Side-chain swaps in a minibinder against a ferritin-like protein

Target sequence: MATVHENLLDWLRDAHAMEQQAESMLTSMSDRIENYPQLKVRIDQHIEETRWQKTQIESCINRLGSSPSAFKDMAARIVAFGQGLGGVAMSDEVVKGAMGSYIFENMEIASYRIIIAAAEMAGDAETKRIAQEILMQEQAMADWLLNHLPELTTQFLSRSETPDVAAKR

Starting binder sequence: RSEAEMLYADLYRAYLRAVEIDEEKGDEGGLAILEEARGVFRRLDRATTDAERARLLQEAYALVAQAADYMSKEEYDEFDRDLR

Computed backbone of the complex, before any changes:
């Protein structure tokens, strides 16, 4: 029996945790990229965008009289920690990492569309405006990843067939 | 401190706070779940790899979250606020 305002707040707290997970995942990925500089530059740019998004979502939560959920953020940190261990074993780590990043961006896109609708119904114009700005950044990142997956794949396959050249990351 | 150690410390504080809340109100369901979580923390103390730590941290988090389902909205908000 949650009100519109209570659901909006809960979803903003979920989004804060989601951005914490994104930051941790992207940072781990960037630290491991060695042979794909175009991808690394874009990931590093998006890490900065993600940090900005966290501060903006926190401001929205604070205006509603609350704070981000420390417990939800903790889950995100634990999940990201486990995910960071998984890439070490993959021979196609960079390709699977980019694919996973694209999938995560689409979850973020869906989340912010939900928040925008809830903010509109709640009459929270500032939260709606902020969520729309974040949505544009997430859409741009998703589009960039999607458009660059073929080239990244070709680079990986070419490096994989070249003796004495690392391809994995 | 390693990332696993920081996560353990933070999650253990959450566990202790949940125990406090459930003991104060005599919540047998939540306390039974938290007793199970105590066992997972003992296994974390003995873990030797980060892969093992990641699995156990997820298991312990899930148990603390299950215990938190027994809290009222006000109790959960207090629990969560105290973790900052």
């Amino acid at each position: 029996m949650a009100t519109v305002h209570e659901n909006l707040l809960d979803w903003l707290r979920d989004a804060h945790a989601m951005e914490q997970q994104a930051e941790s995942m992207l940072t781990s990925m960037s630290d491991r990229i060695e042979n794909y500089p175009q991808l690394k530059v874009r990931i590093d740019q998006h890490i900065e965008e993600t940090r900005w998004q966290k501060t903006q979502i926190e401001s929205c939560i604070n205006r509603l009289g609350s704070s981000p959920s420390a417990f939800k953020d903790m889950a995100a940190r634990i999940v990201a920690f486990g995910q960071g261990l998984g890439g070490v074993a993959m021979s196609d780590e960079v390709v699977k990492g980019a694919m996973g990043s694209y999938i995560f961006e689409n979850m973020e896109i869906a989340s912010y569309r939900i928040i925008i609708a809830a903010a509109e119904m709640a009459g929270d114009a500032e939260t709606k405006r902020i969520a729309q700005e974040i949505l544009m950044q997430e859409q741009a990142m998703a589009d960039w990843l999607l458009n660059h997956l073929p080239e990244l794949t070709t680079q990986f396959l070419s490096r994989s067939e070249t003796p004495d050249v690392a391809a994995k990351r | 401190r390693s990332e696993a150690e920081m996560l353990y410390a933070d999650l253990y504080r959450a566990y202790l706070r949940a125990v406090e809340i459930d003991e104060e109100k005599g919540d047998e369901g939540g306390l039974a779940i938290l007793e199970e979580a105590r066992g997972v923390f003992r296994r974390l103390d003995r873990a030797t790899t980060d892969a093992e730590r990641a699995r156990l941290l997820q298991e312990a988090y899930a148990l603390v979250a299950q215990a938190a389902d027994y809290m009222s909205k006000e109790e959960y908000d207090e629990f969560d606020r105290d973790l900052r």

The target was a ferritin-like domain-containing protein from Gammaproteobacteria. The site was a largely hydrophobic helical surface bearing Phe71, Met74, Ala75, Ile78, Phe81 and Leu85, with Arg77 alongside and a loop from Ser67 to Ser69 at one end. The 84-residue binder met it with helices 1, 3 and 4 and its tail. Every structure and binding effect described here was predicted by computation, and none was measured.

The variant D10F+V64L+R84N was predicted to weaken binding greatly. In the starting design, the binder's Asp10 formed a salt bridge with target Arg77, Val64 rested against target Phe71, and Arg84 hydrogen-bonded to the target loop. The variant could not be placed reliably, so the loss could not be traced to any one swap. The starting design was kept.

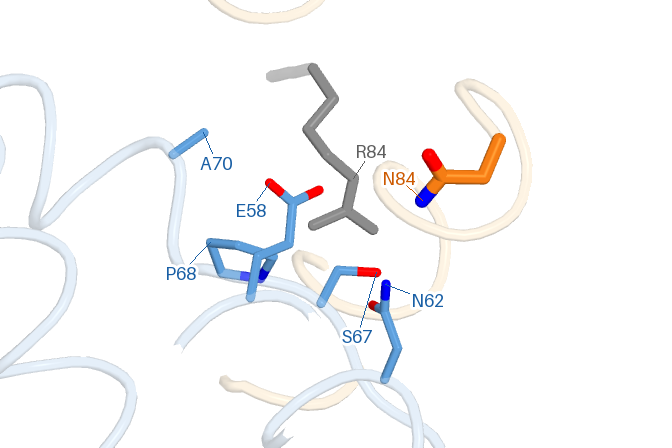
R84N near target Ser67, Pro68 and Ala70, with the variant overlaid on the earlier pose (old side chain gray, new one orange, target residues blue). The close-ups each come from a single predicted structure, whose polar contacts are dashed; only those that persist from model to model count as bonds in the text.

E3Y+Y61K was modeled next, and it appeared to impair binding severely. The binder's Glu3 had leaned on target Phe81, while Tyr61 lay against target Phe71, Ala75 and Ile78 and hydrogen-bonded to the Phe71 backbone. No dependable pose emerged. A charged lysine among those nonpolar residues was a plausible cause, although the swaps were not separated, and neither was retained.

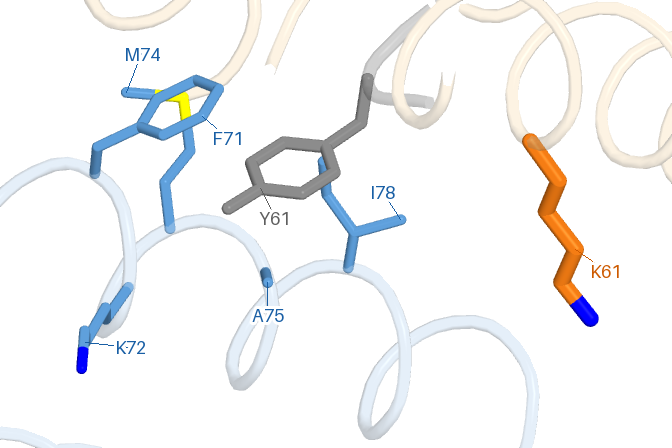
Y61K, overlaid on the earlier pose, near target Phe71, Met74, Ala75 and Ile78.

There was reason to expect that L7Q+D10E+Y76W made binding stronger. The binder's Gln7 kept the leucine's contacts with target Ile78 and Phe81 and added a hydrogen bond to the backbone of target Arg77. Glu10 preserved the salt bridge to that arginine, and Trp76 reached target Phe71, which the tyrosine had only grazed. Binder Leu57 drew away from target Ile78 and Phe81. The credit could not be divided among the swaps, and together they became the best design so far.

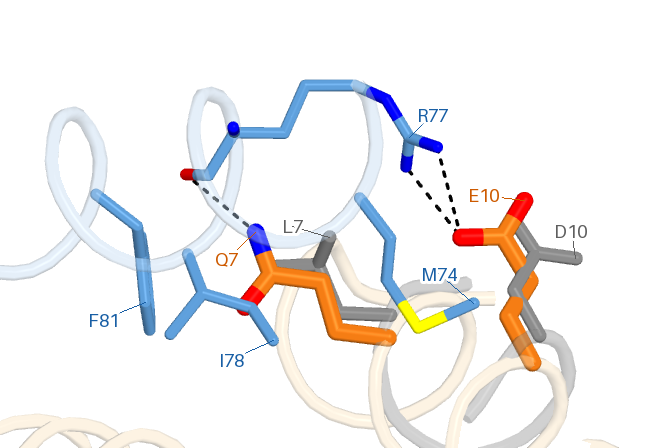
L7Q and D10E beside target Met74, Arg77, Ile78 and Phe81.

In the variant T49S, predicted binding was essentially preserved. Position 49 lay in a binder loop, where neither threonine nor serine made lasting contact with the target, so removing a methyl group presumably mattered little. The swap was not carried forward.

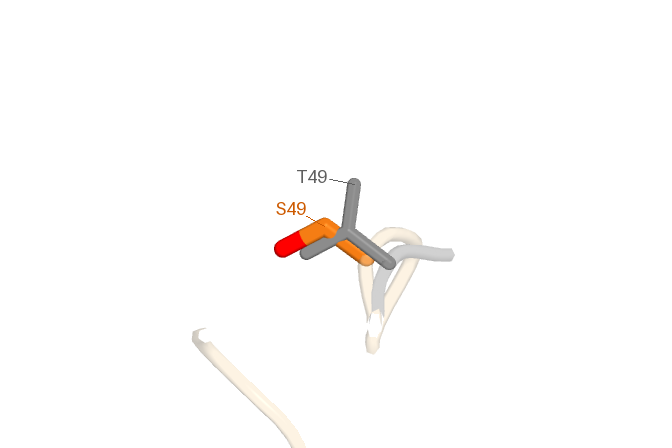
T49S, with no target residue close enough to be drawn.

For A14K, predicted affinity fell far below that of the best design so far. The binder's Ala14, on helix 1, sat against target Phe71, and with lysine there the complex had no trustworthy pose. A long, charged side chain probably could not be accommodated where a methyl group had met the ring. Alanine stayed.

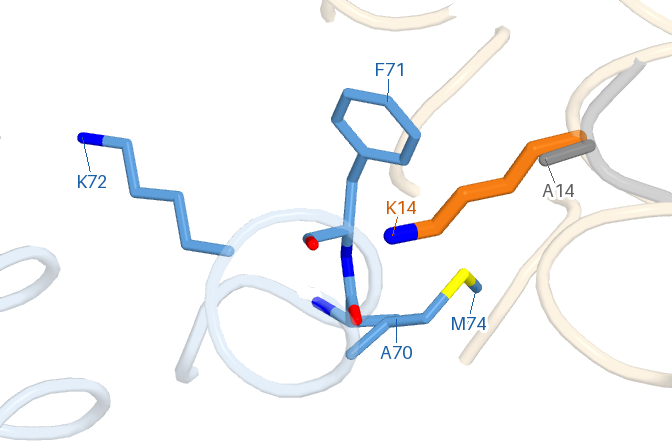
A14K, overlaid on the earlier pose, near target Ala70, Phe71 and Met74.

Y61I was predicted to strengthen binding. On the binder's helix 3, isoleucine gave up the tyrosine's hydrogen bond to the backbone of target Phe71, but it kept the contacts with Phe71, Ala75 and Ile78 and also reached target Met74. The fit of a branched aliphatic group into this nonpolar patch seemed to be worth more than the hydrogen bond. This variant became the best design so far.

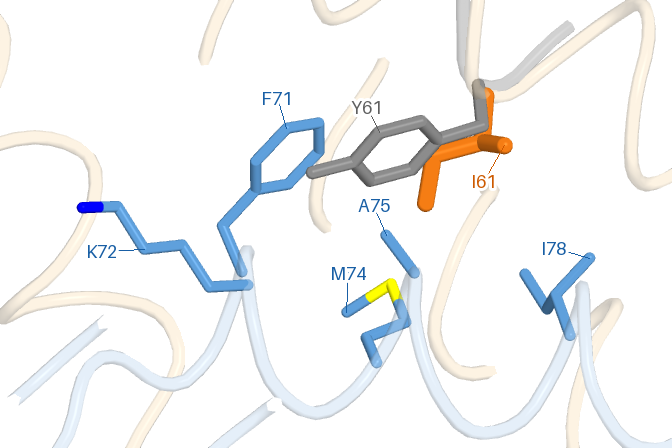
Y61I among target Phe71, Met74, Ala75 and Ile78.

When A51L+D77E was modeled, it appeared to enhance binding. The binder's position 51 only brushed target Leu85, whether as alanine or as leucine. On helix 4, Asp77 had scarcely reached target Arg13, but glutamate, longer by one methylene, formed a salt bridge with it. Another bridge appeared between binder Lys73 and target Glu6. These charge pairs offered the likelier explanation, though D77E was not tested alone. Both swaps entered the best design so far.

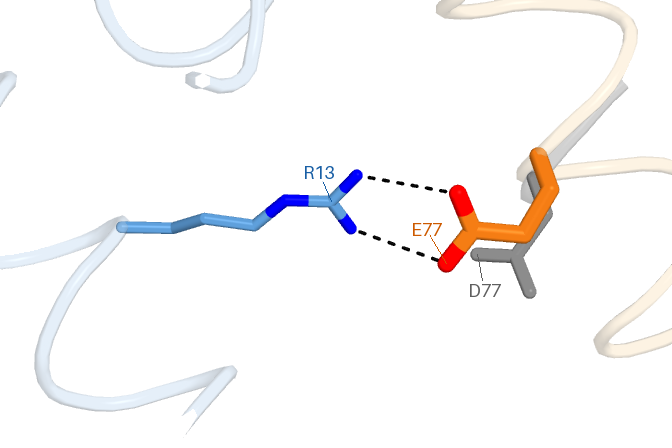
D77E beside target Arg13.

A4E+L83S was expected to make binding weaker. The binder's Glu4 still touched target Phe81, as the alanine had, but binder Gln7 and Asp50 lost their hold on that ring. Ser83 was left only skimming target Phe71, against which the leucine had rested. Each swap put a polar group beside an aromatic ring, so either could have contributed, and both were dropped.

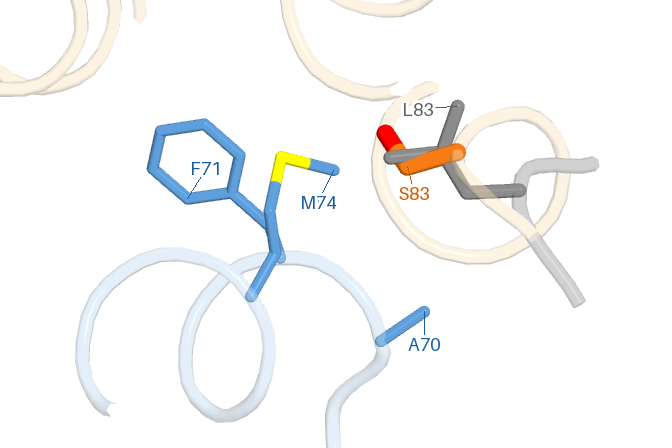
L83S near target Ala70, Phe71 and Met74.

In the variant L57F+L83E, predicted binding was sharply diminished. The binder's Leu57 had been only marginally in contact with target Ile78, whereas Leu83 helped cover target Phe71. The variant had no reliable pose. Glutamate at 83 would have put a charge beside the ring, though the bulkier Phe57 might also have disturbed the fit. Both leucines stayed.

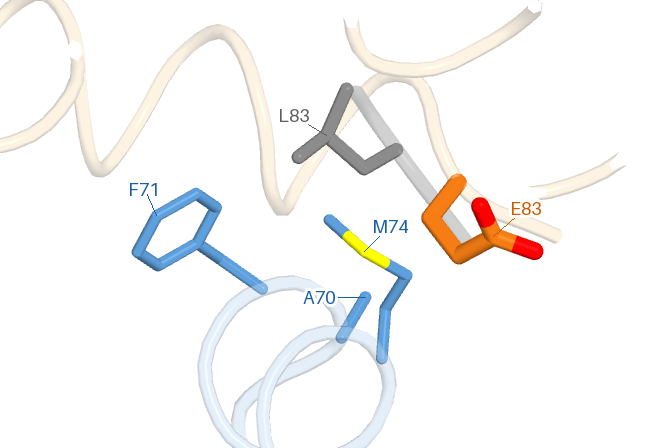
L83E near target Ala70, Phe71 and Met74.

With I61E, predicted affinity declined steeply from the best design so far. The binder's isoleucine had been surrounded by target Phe71, Met74, Ala75 and Ile78, and the glutamate variant could not be positioned with any certainty. Burying a carboxylate without a partner is costly. Together with the earlier lysine variant, this suggested that the patch tolerated charge of either sign poorly. Ile61 was kept.

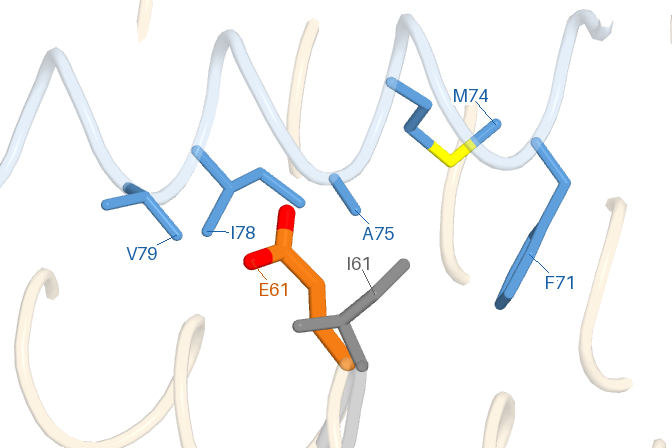
I61E, overlaid on the earlier pose, among target Phe71, Met74, Ala75 and Ile78.

F79N was predicted to weaken binding greatly. Phe79, on the binder's helix 4, had lain against target Phe71, whereas asparagine made no lasting target contact. Binder Trp76 met the ring and Asp80 paired with target Arg13, but Gln7 lost its hydrogen bond and Ala14 lost a contact it had acquired with target Met74. The phenylalanine therefore seemed to support the wider interface as well as its own contact, and it was retained.

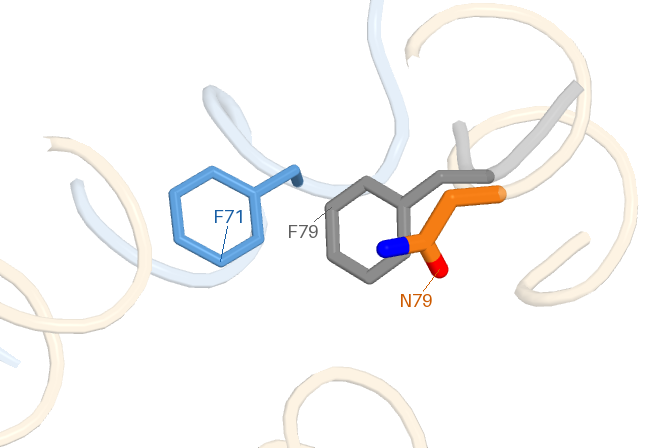
F79N beside target Phe71.

L51A+A54G+I61Y, once modeled, appeared to impair binding. The binder's position 51 remained at the fringe of target Leu85. Gly54 largely lost the alanine's contact with target Phe81, and glycine also tends to destabilize a helix. Tyr61 regained its backbone hydrogen bond but no longer reached target Met74. The decline agreed with the earlier preference for isoleucine, although the other swaps may have shared in it. None was adopted.

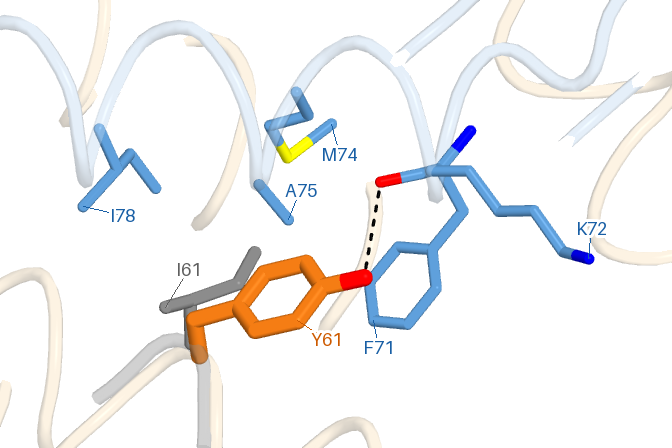
I61Y among target Phe71, Met74, Ala75 and Ile78.

There was reason to expect that E10L made binding neither appreciably stronger nor weaker. The binder's Glu10 had touched target Met74 and formed a salt bridge with target Arg77, and leucine kept only the methionine contact. The bridge thus seemed dispensable, perhaps because a nonpolar group beside the methionine made up for it. Glu10 remained in the best design so far.

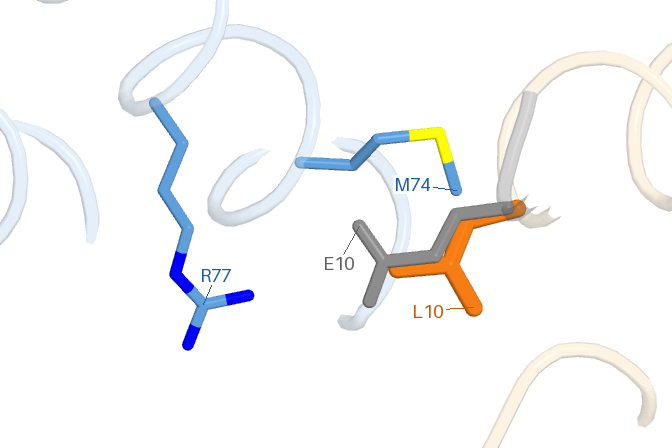
E10L beside target Met74 and Arg77.

In the variant Q7L+I61Y, which restored two starting residues, predicted binding was diminished. The binder's Leu7 lay against target Arg77, Ile78 and Phe81 but could not make the glutamine's hydrogen bond. Tyr61 again fell short of target Met74, and binder Glu10 and Ala14 also lost touch with it. Since the tyrosine alone could account for a decline, the value of Gln7 remained uncertain. Neither reversal was kept.

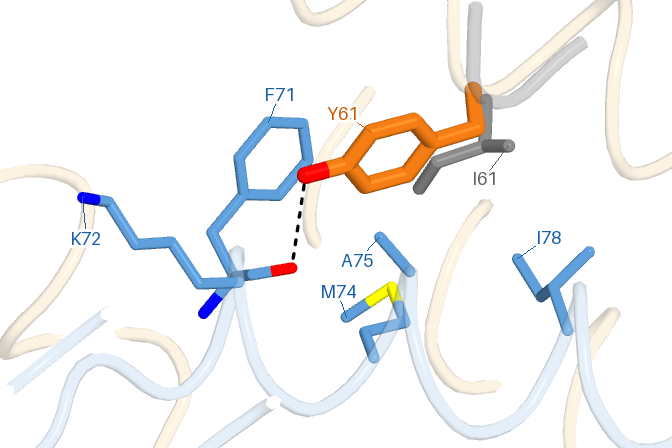
I61Y, here made together with Q7L, near target Phe71, Met74, Ala75 and Ile78.

For A14L+A65I+R84Q, predicted affinity dropped far below that of the best design so far. The binder's Leu14 and Ile65 still touched target Phe71, and Gln84 hydrogen-bonded to target Ser67 and the Pro68 backbone, which the arginine by then only brushed. However, binder Phe79 came away from Phe71, and the bridge from binder Glu77 to target Arg13 gave way to one from Asp80. The larger side chains may have crowded the ring and shifted helix 4. All the swaps were set aside.

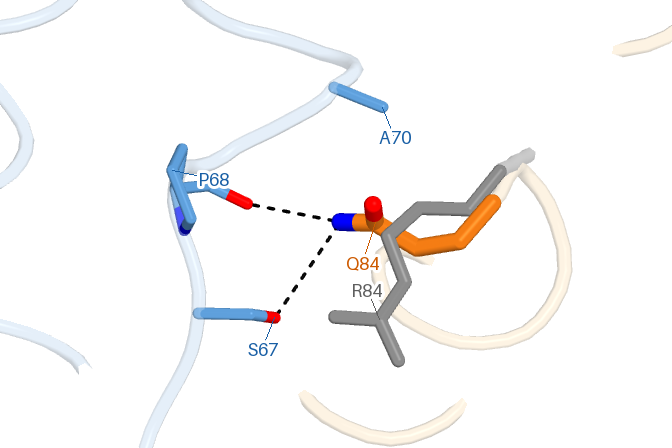
R84Q beside target Ser67, Pro68 and Ala70.

D80S was predicted to weaken binding. The binder's Asp80 had hydrogen-bonded to target Ser69 and to the backbone of Ala70 and Phe71, an arrangement typical of a carboxylate capping the start of a helix. Ser80 instead bonded to target Arg13 and, through its own backbone, to Ala70, while the salt bridge from binder Glu77 was lost. The new bonds apparently did not replace the cap, and aspartate stayed.

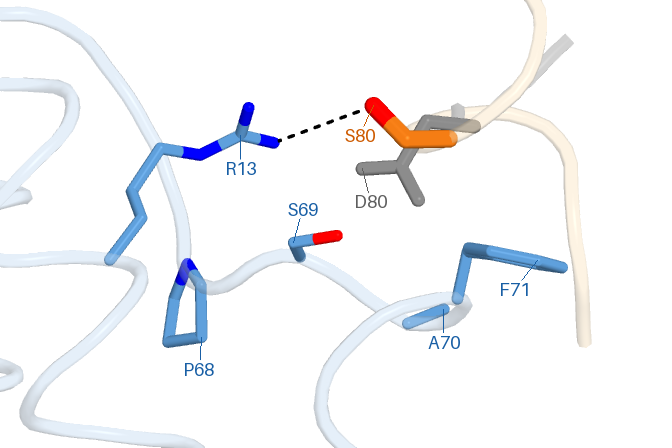
D80S near target Arg13, Ser69, Ala70 and Phe71.

V64Y was modeled as well, and it appeared to impair binding severely. The binder's Val64 had fitted against target Phe71, and the tyrosine variant gave no dependable pose. The position probably lacked room for a larger side chain, which would also fit the outcome of the earlier variant containing V64L. Valine was retained.

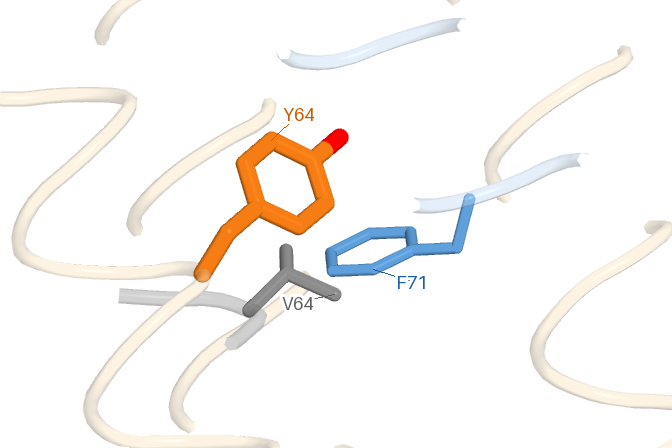
V64Y, overlaid on the earlier pose, beside target Phe71.

The best design overall carried L7Q+D10E+A51L+Y61I+Y76W+D77E. It was predicted to bind far better than the starting design, with a confidently modeled interface.

Final binder sequence: RSEAEMQYAELYRAYLRAVEIDEEKGDEGGLAILEEARGVFRRLDRATTDLERARLLQEAIALVAQAADYMSKEEWEEFDRDLR

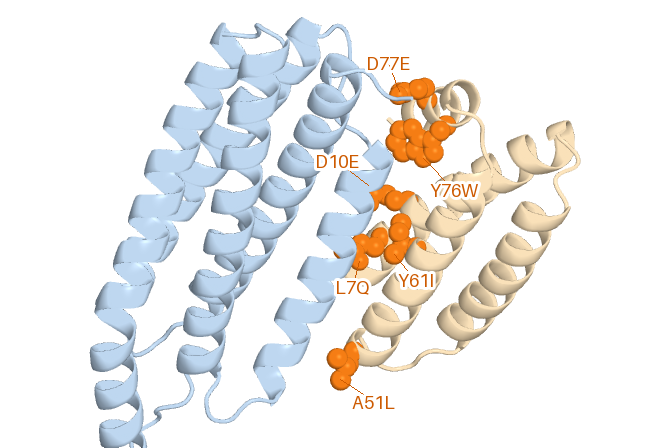
The whole final complex, with the target pale blue, the binder pale orange and the side chains that differ from the start as orange spheres.

Taken together, the predictions favored a close nonpolar fit around target Phe71 and Met74. In the binder this meant isoleucine at 61, phenylalanine at 79 and probably leucine at 83, with the small Ala14, Val64 and Ala65 completing the enclosure. Beside target Phe81, the favored design kept alanines at 4 and 54 and glutamine at 7, although these were only tested in combination. At the polar edge, the predictions favored Asp80 against the start of the target helix and, less certainly, Glu77 and Lys73 opposite target Arg13 and Glu6. Binder position 10 accepted glutamate or leucine, and position 49 threonine or serine. The changes to avoid were charge at 14 or 61, added bulk at 14, 64 or 65, and polar replacements for the large hydrophobic residues covering target Phe71.